Editing a minibinder against thioredoxin

The starting design was a 79-residue minibinder with three helices, and it had no well-defined position on its target, the small redox protein thioredoxin. The structures here are all models, so every effect on binding is a prediction rather than a measurement.

Target sequence: MVLAITDQTFEEEVLKSTQPVLVDLWAPWCGPCRMVGPIIESLSEKNKGKFKFCKLNVDENQRIASSYNIMSIPTLMFFKDSKVVDMVVGAVPEEALQQKIDSLLS

Starting binder sequence: QYTKEQYIEAMGYNMQRLYFAYLRLKKRKGGNEEFEKELEKRIKQKKKYLEDFDEDKIDDIIELFKKSEALIKKVEAAQ

Computed backbone of the complex, before any changes:
């Protein structure tokens, strides 16, 4: 299950998370973002209980995108211990994302 | 001459450039409020056309694209 978050819930759901977090930055007007959504949903089922998955609509939530100097979407931010530890810009295969997840769980 | 899908794709790309230029301008102290308002207007117009694409309005869409490209160029030159 991928949790929809906002600028207001980001600290609680991402920064204060005891699990590593993947944040999918997207917008309704972003064509390639539609390809990433199903991939993140699949990963959320495969890594249930080990890794937290969130999505943030940057069209409605501008603060986080601005704070992290996001220049394009889709962008996937990986958080661990309240810090960004990796970023993926653009649509990438599920296997590539699973490898990053595995490295952060070790 | 572009197909419907090509116009939608081009507008989506142009929308990203507008949107993230707008966010960068808002973050900057001493930003240009005139550019911010104009960017917001173009973003709103493009959202409407992306949500409810109407082939009968292709000429309006082309004009919006041209104005958006001109605005982006002015904003980038001012930075």
């Amino acid at each position: 299950m991928v949790l929809a978050i906002t600028d207001q819930t980001f600290e609680e759901e991402v920064l204060k998370s005891t699990q590593p977090v993947l944040v999918d930055l997207w917008a309704p007007w972003c064509g390639p973002c539609r390809m990433v959504g199903p991939i993140i949903e699949s990963l959320s089922e495969k890594n249930k209980g080990k890794f937290k998955f969130c999505k943030l609509n940057v069209d409605e939530n501008q603060r986080i995108a601005s704070s992290y100097n996001i220049m394009s979407i889709p962008t996937l931010m990986f958080f661990k211990d309240s810090k960004v530890v990796d970023m993926v810009v653009g649509a990438v295969p599920e296997e590539a994302l699973q490898q990053k997840i595995d490295s952060l769980l070790s | 001459q572009y197909t419907k899908e090509q116009y939608i794709e081009a507008m989506g790309y142009n929308m990203q450039r507008l949107y993230f230029a707008y966010l960068r301008l808002k973050k900057r102290k001493g930003g240009n409020e005139e550019f911010e308002k104009e960017l917001e207007k173009r973003i709103k117009q493009k959202k409407k056309y992306l949500e409810d694409f109407d082939e009968d309005k292709i000429d309006d869409i082309i004009e919006l694209f041209k104005k958006s490209e001109a605005l982006i160029k002015k904003v980038e030159a001012a930075q």

Every edit was made in the binder, and each mutant was compared with the incumbent, meaning the best design up to that point.

Consider first Y19F+F20I, which was predicted to worsen binding. Both positions lay in helix 1, where one edit removed a tyrosine's hydroxyl and the other swapped an aromatic ring for a branched aliphatic side chain. Neither the start nor the mutant docked convincingly, so there were no contacts to compare, and the loss could not be assigned to either edit.

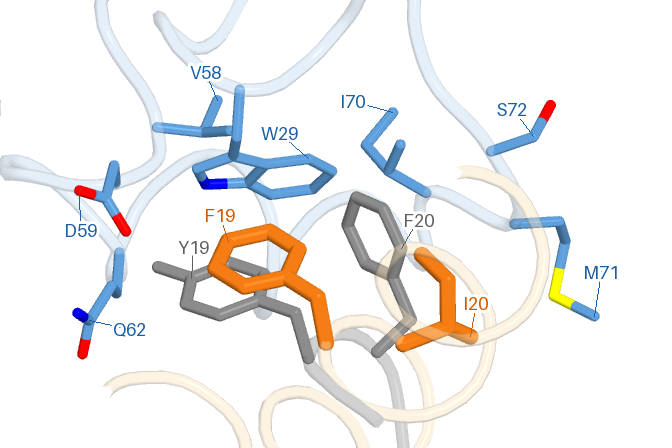
Y19F+F20I with target W29, V58, D59, Q62, I70, M71 and S72, showing old side chains in gray, new ones in orange and target residues in blue. Throughout, dashed lines are the polar contacts of just the one model drawn; a bond that most other predictions lack is treated as absent in the text.

The thing to know about F20V was that it weakened the predicted interaction. The placement remained uncertain, but this time position 20 had changed alone. Valine offers much less hydrophobic surface than phenylalanine and is less comfortable in a helix, and either could have mattered.

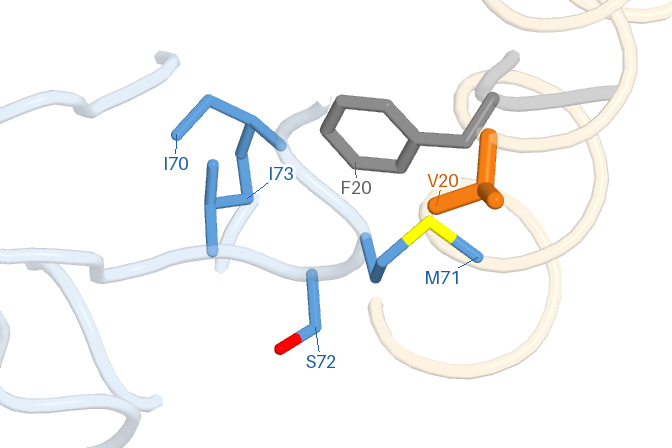
F20V with target I70, M71, S72 and I73.

When K47Y was introduced, the computed verdict for binding was impairment. A flexible, positively charged side chain in helix 2 became a bulky neutral ring. The charge may have been useful, but with no reliable binding mode on either side, that was only a guess.

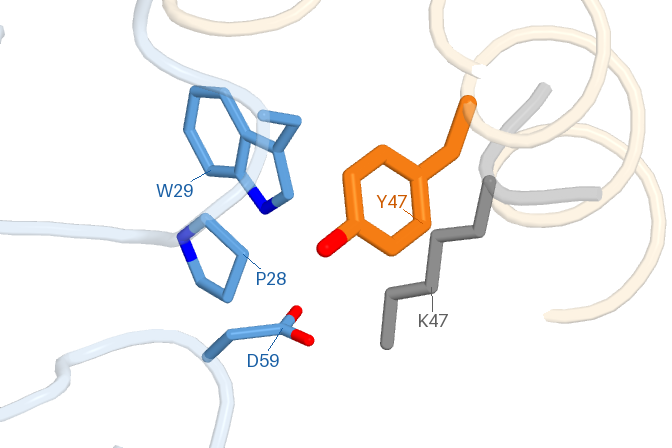
K47Y with target P28, W29 and D59.

Consider K27R, which left predicted binding about where it was. The mutant did have identifiable contacts: R27, in helix 1, lay against target S66 and hydrogen-bonded to its backbone and to target N69. Arginine keeps lysine's charge and offers more hydrogen-bond donors, which suits such a polar patch. Those contacts brought no clear overall gain, however, and the start remained the incumbent.

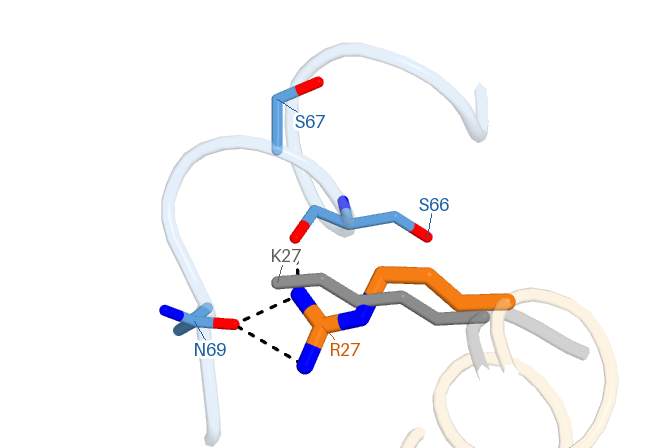
K27R with target S66, S67 and N69.

The thing to know about Q16Y was that it reduced the modelled affinity. It replaced a slender polar amide in helix 1 with a large aromatic group. The ring may have been hard to accommodate, though the mutant found no settled position that could show this.

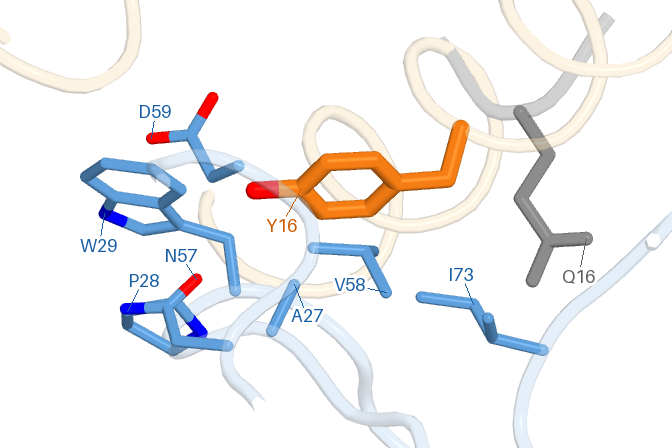
Q16Y with target A27, P28, W29, N57, V58, D59 and I73.

With F20L+K27S, the prediction was for poorer binding. Leucine kept position 20 hydrophobic but gave up the ring, while serine removed the reach and charge at 27. The docking stayed unresolved and either edit could have been responsible, although every mutant so far that lacked F20 had fallen behind.

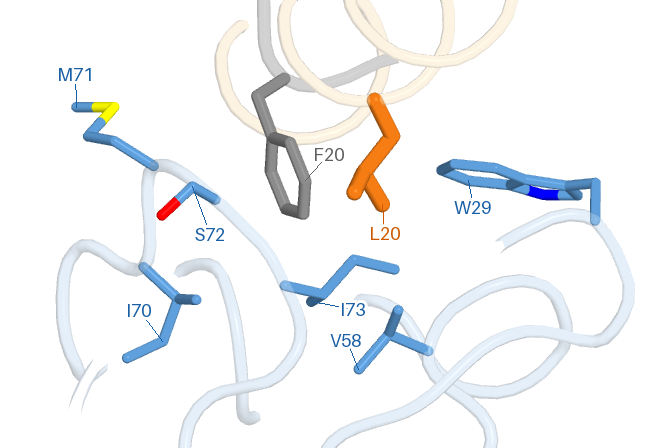
F20L with target W29, V58, I70, M71, S72 and I73.

Consider T3S+Y19F, which was predicted to improve binding and became the incumbent. The binder now had a defined position, with F19 resting against target W29, V58, D59 and Q62. S3, in a loop near the binder's N-terminus, made no lasting contact with the target.

A plain phenyl ring suits tryptophan and valine neighbors, and it has no hydroxyl needing a partner when buried. That made Y19F the more tempting explanation, but it was never tested alone. It had also appeared in the first mutant, where F20I may have masked a benefit. Both T3S and Y19F were carried forward.

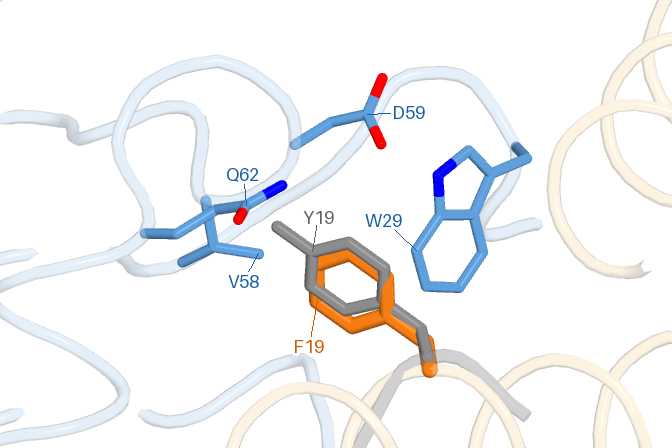
Y19F with target W29, V58, D59 and Q62.

The thing to know about M15I was that it strengthened the predicted interaction, so it joined the incumbent. Both methionine and isoleucine at this helix 1 position leaned on target W29. Isoleucine is more compact and less flexible, and perhaps it met the indole ring at a lower cost in side-chain freedom. Binder Q16 meanwhile stopped packing against target I73, so a design could improve while giving up a contact.

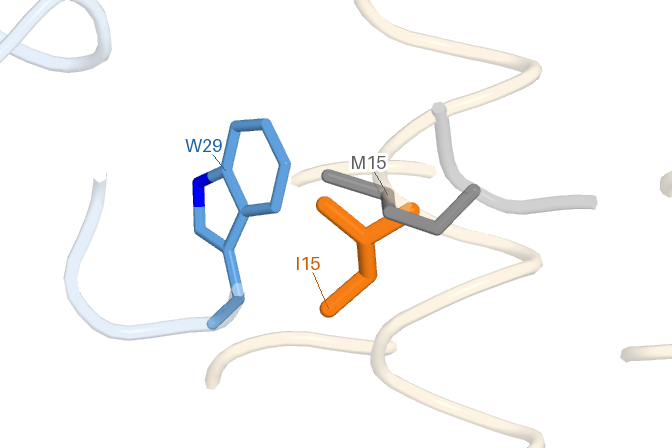
M15I with target W29.

When Q16E+F19E was introduced, the computed verdict was severe impairment. In the incumbent, Q16 had touched target W29 and S72 and hydrogen-bonded to the backbone of I73, while F19 had covered the patch around W29 and V58. The mutant no longer docked in any dependable way.

Both edits put negative charge into the interface. Glutamate cannot donate a hydrogen bond as glutamine can, and at 19 it would have replaced a hydrophobic ring close to the target's acidic D59. Either change could have been costly, and their shares could not be separated.

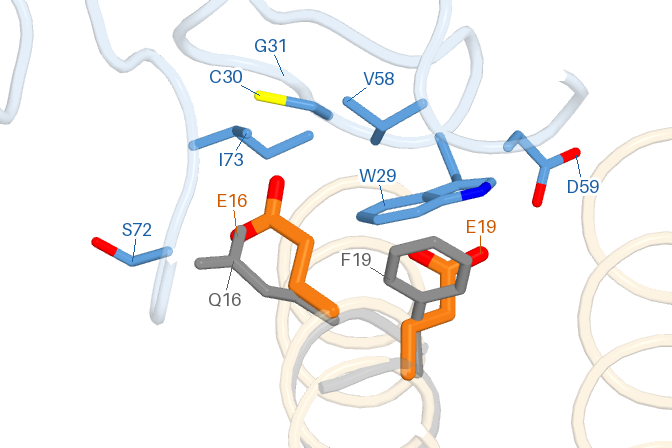
Q16E+F19E laid onto the earlier design's pose, with target W29, C30, G31, V58, D59, S72 and I73.

Consider the binder's I72L, which raised the predicted affinity and was kept. This helix 3 position had no persistent contact with the target before or after, so the contacts did not explain the gain. Leucine generally favors helices more than isoleucine does, and an effect on the binder's own fold was plausible.

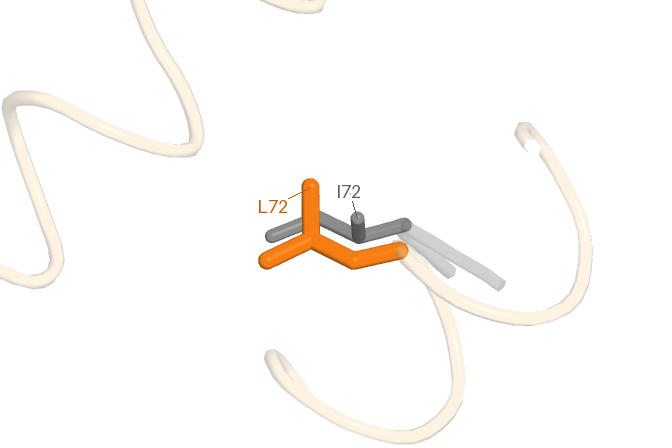
I72L, with no target residue close enough to be drawn.

The thing to know about F19R was that it greatly weakened the modelled interaction. The binder lost its defined placement, and with it the contacts F19 had made with target W29, V58, D59 and Q62. In principle arginine could have paired with D59 or stacked on W29, but the models gave no sign of that. Together with the glutamate mutant, this suggested that the patch preferred a hydrophobic ring to a charge of either sign.

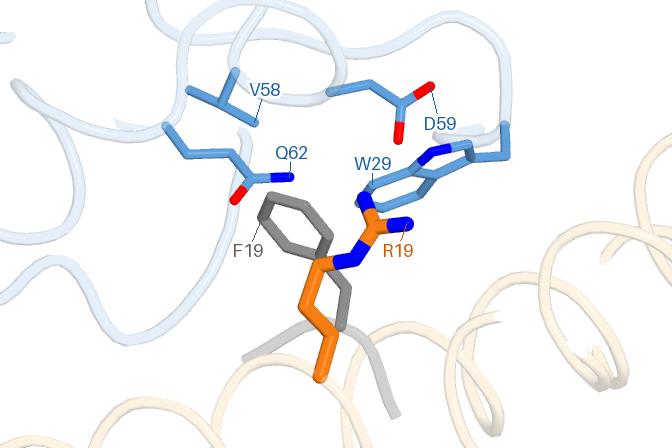
F19R laid onto the earlier design's pose, with target W29, V58, D59 and Q62.

With K46G, the forecast for binding was a large improvement, and this mutant became the incumbent. Neither lysine nor glycine at this helix 2 position engaged the target consistently, and glycine usually destabilizes a helix. Removing the side chain might have let the neighboring part of the binder settle differently, but the contacts left the result unexplained.

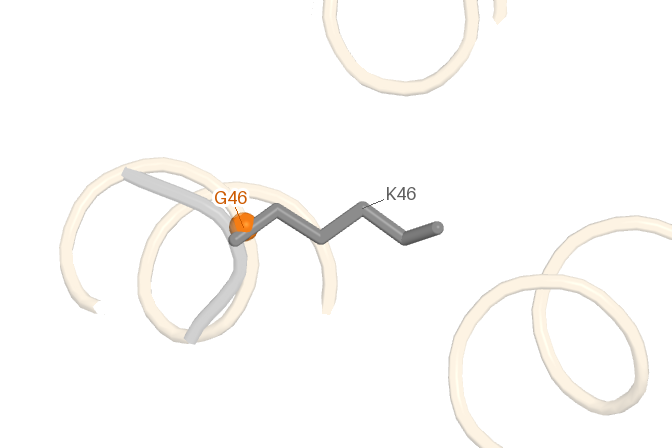
K46G, with no target residue close enough to be drawn.

Consider E9D+Q45E, which made little difference to predicted binding. It shortened an acidic side chain in helix 1 and added a negative charge in helix 2, both at positions without stable target contacts. Binder K47 stopped packing on target W29, with no evident net cost. The incumbent stayed as it was.

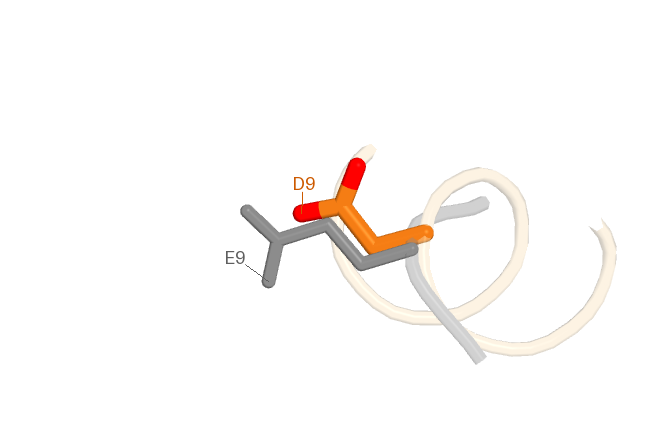
E9D, with no target residue close enough to be drawn.

The thing to know about L50I+A78S was that it left the computed interaction essentially alone. Position 50, in helix 2, lay against target W29 as either leucine or isoleucine, which suggested some tolerance for the shape of the aliphatic group. Position 78, at the end of helix 3, stayed out of the interface. Neither edit was retained.

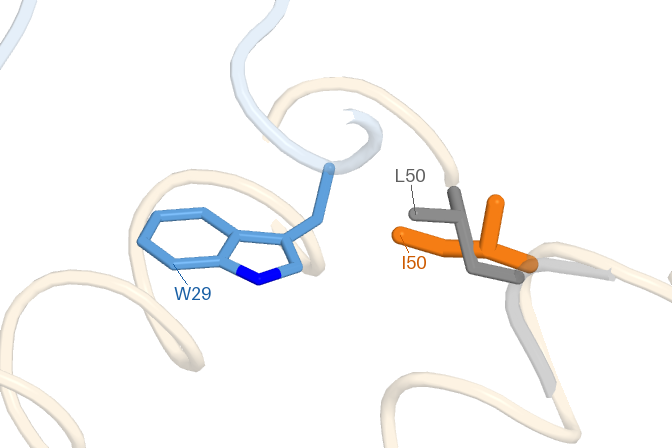
L50I with target W29.

When Q16F was introduced, the predicted verdict was weaker binding. Phenylalanine still touched target W29 and S72 and also packed on I73, but glutamine's hydrogen bond to the I73 backbone was gone. An exposed backbone group in a loop needs a polar partner once it is covered, and extra hydrophobic contact apparently did not compensate. Tyrosine had also fared worse here, consistent with a preference for the slimmer amide.

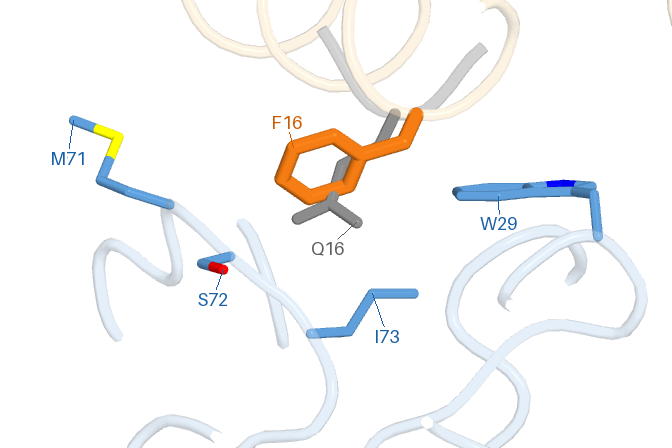
Q16F with target W29, M71, S72 and I73.

Consider K26R, which had no clear effect on predicted binding. The lysine in helix 1 had only grazed target Q62, whereas arginine formed a hydrogen bond to it. A bond at the edge of an interface competes with water, which may be why it added so little. The edit was not kept.

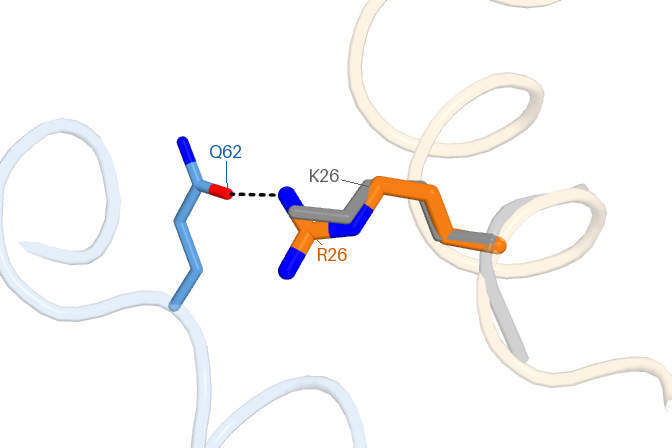
K26R with target Q62.

The best design overall therefore carried T3S+M15I+Y19F+K46G+I72L. It was predicted to bind far better than the start, and its modelled interface was well defined.

Final binder sequence: QYSKEQYIEAMGYNIQRLFFAYLRLKKRKGGNEEFEKELEKRIKQGKKYLEDFDEDKIDDIIELFKKSEALLKKVEAAQ

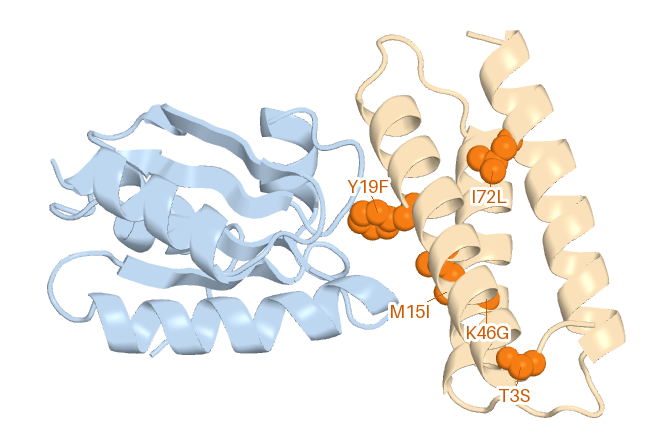
The whole final complex, with the target in pale blue, the binder in pale orange and the side chains that differ from the start as orange spheres.

The predictions favored a binder that surrounded target W29, using I15, Q16 and F19 from helix 1 and K47 and L50 from helix 2. Positions 15 and 50 suited aliphatic side chains, with isoleucine preferred over methionine at 15. Position 19 suited a hydrophobic ring that also reached target V58, D59 and Q62. The phenylalanine at binder position 20 lay along the target's I70, M71, S72 and I73 loop, which may explain why mutants with smaller side chains there did worse. Binder L23 and R24 extended the packing to target Q62 and M71, respectively, though neither was varied.

The favored polar residues each had a specific partner. Binder Q16 hydrogen-bonded to the target's I73 backbone, K47 formed a salt bridge with target D59, and K27 hydrogen-bonded to target N69 and the S66 backbone. Arginine at 26 or 27 offered no clear advantage over lysine. Away from the interface, the models preferred G46 and L72 in the binder, for reasons the contacts did not reveal. They argued against aromatic rings at 16, tyrosine at 47, shrinking F20 and, most strongly, putting a charge at 19.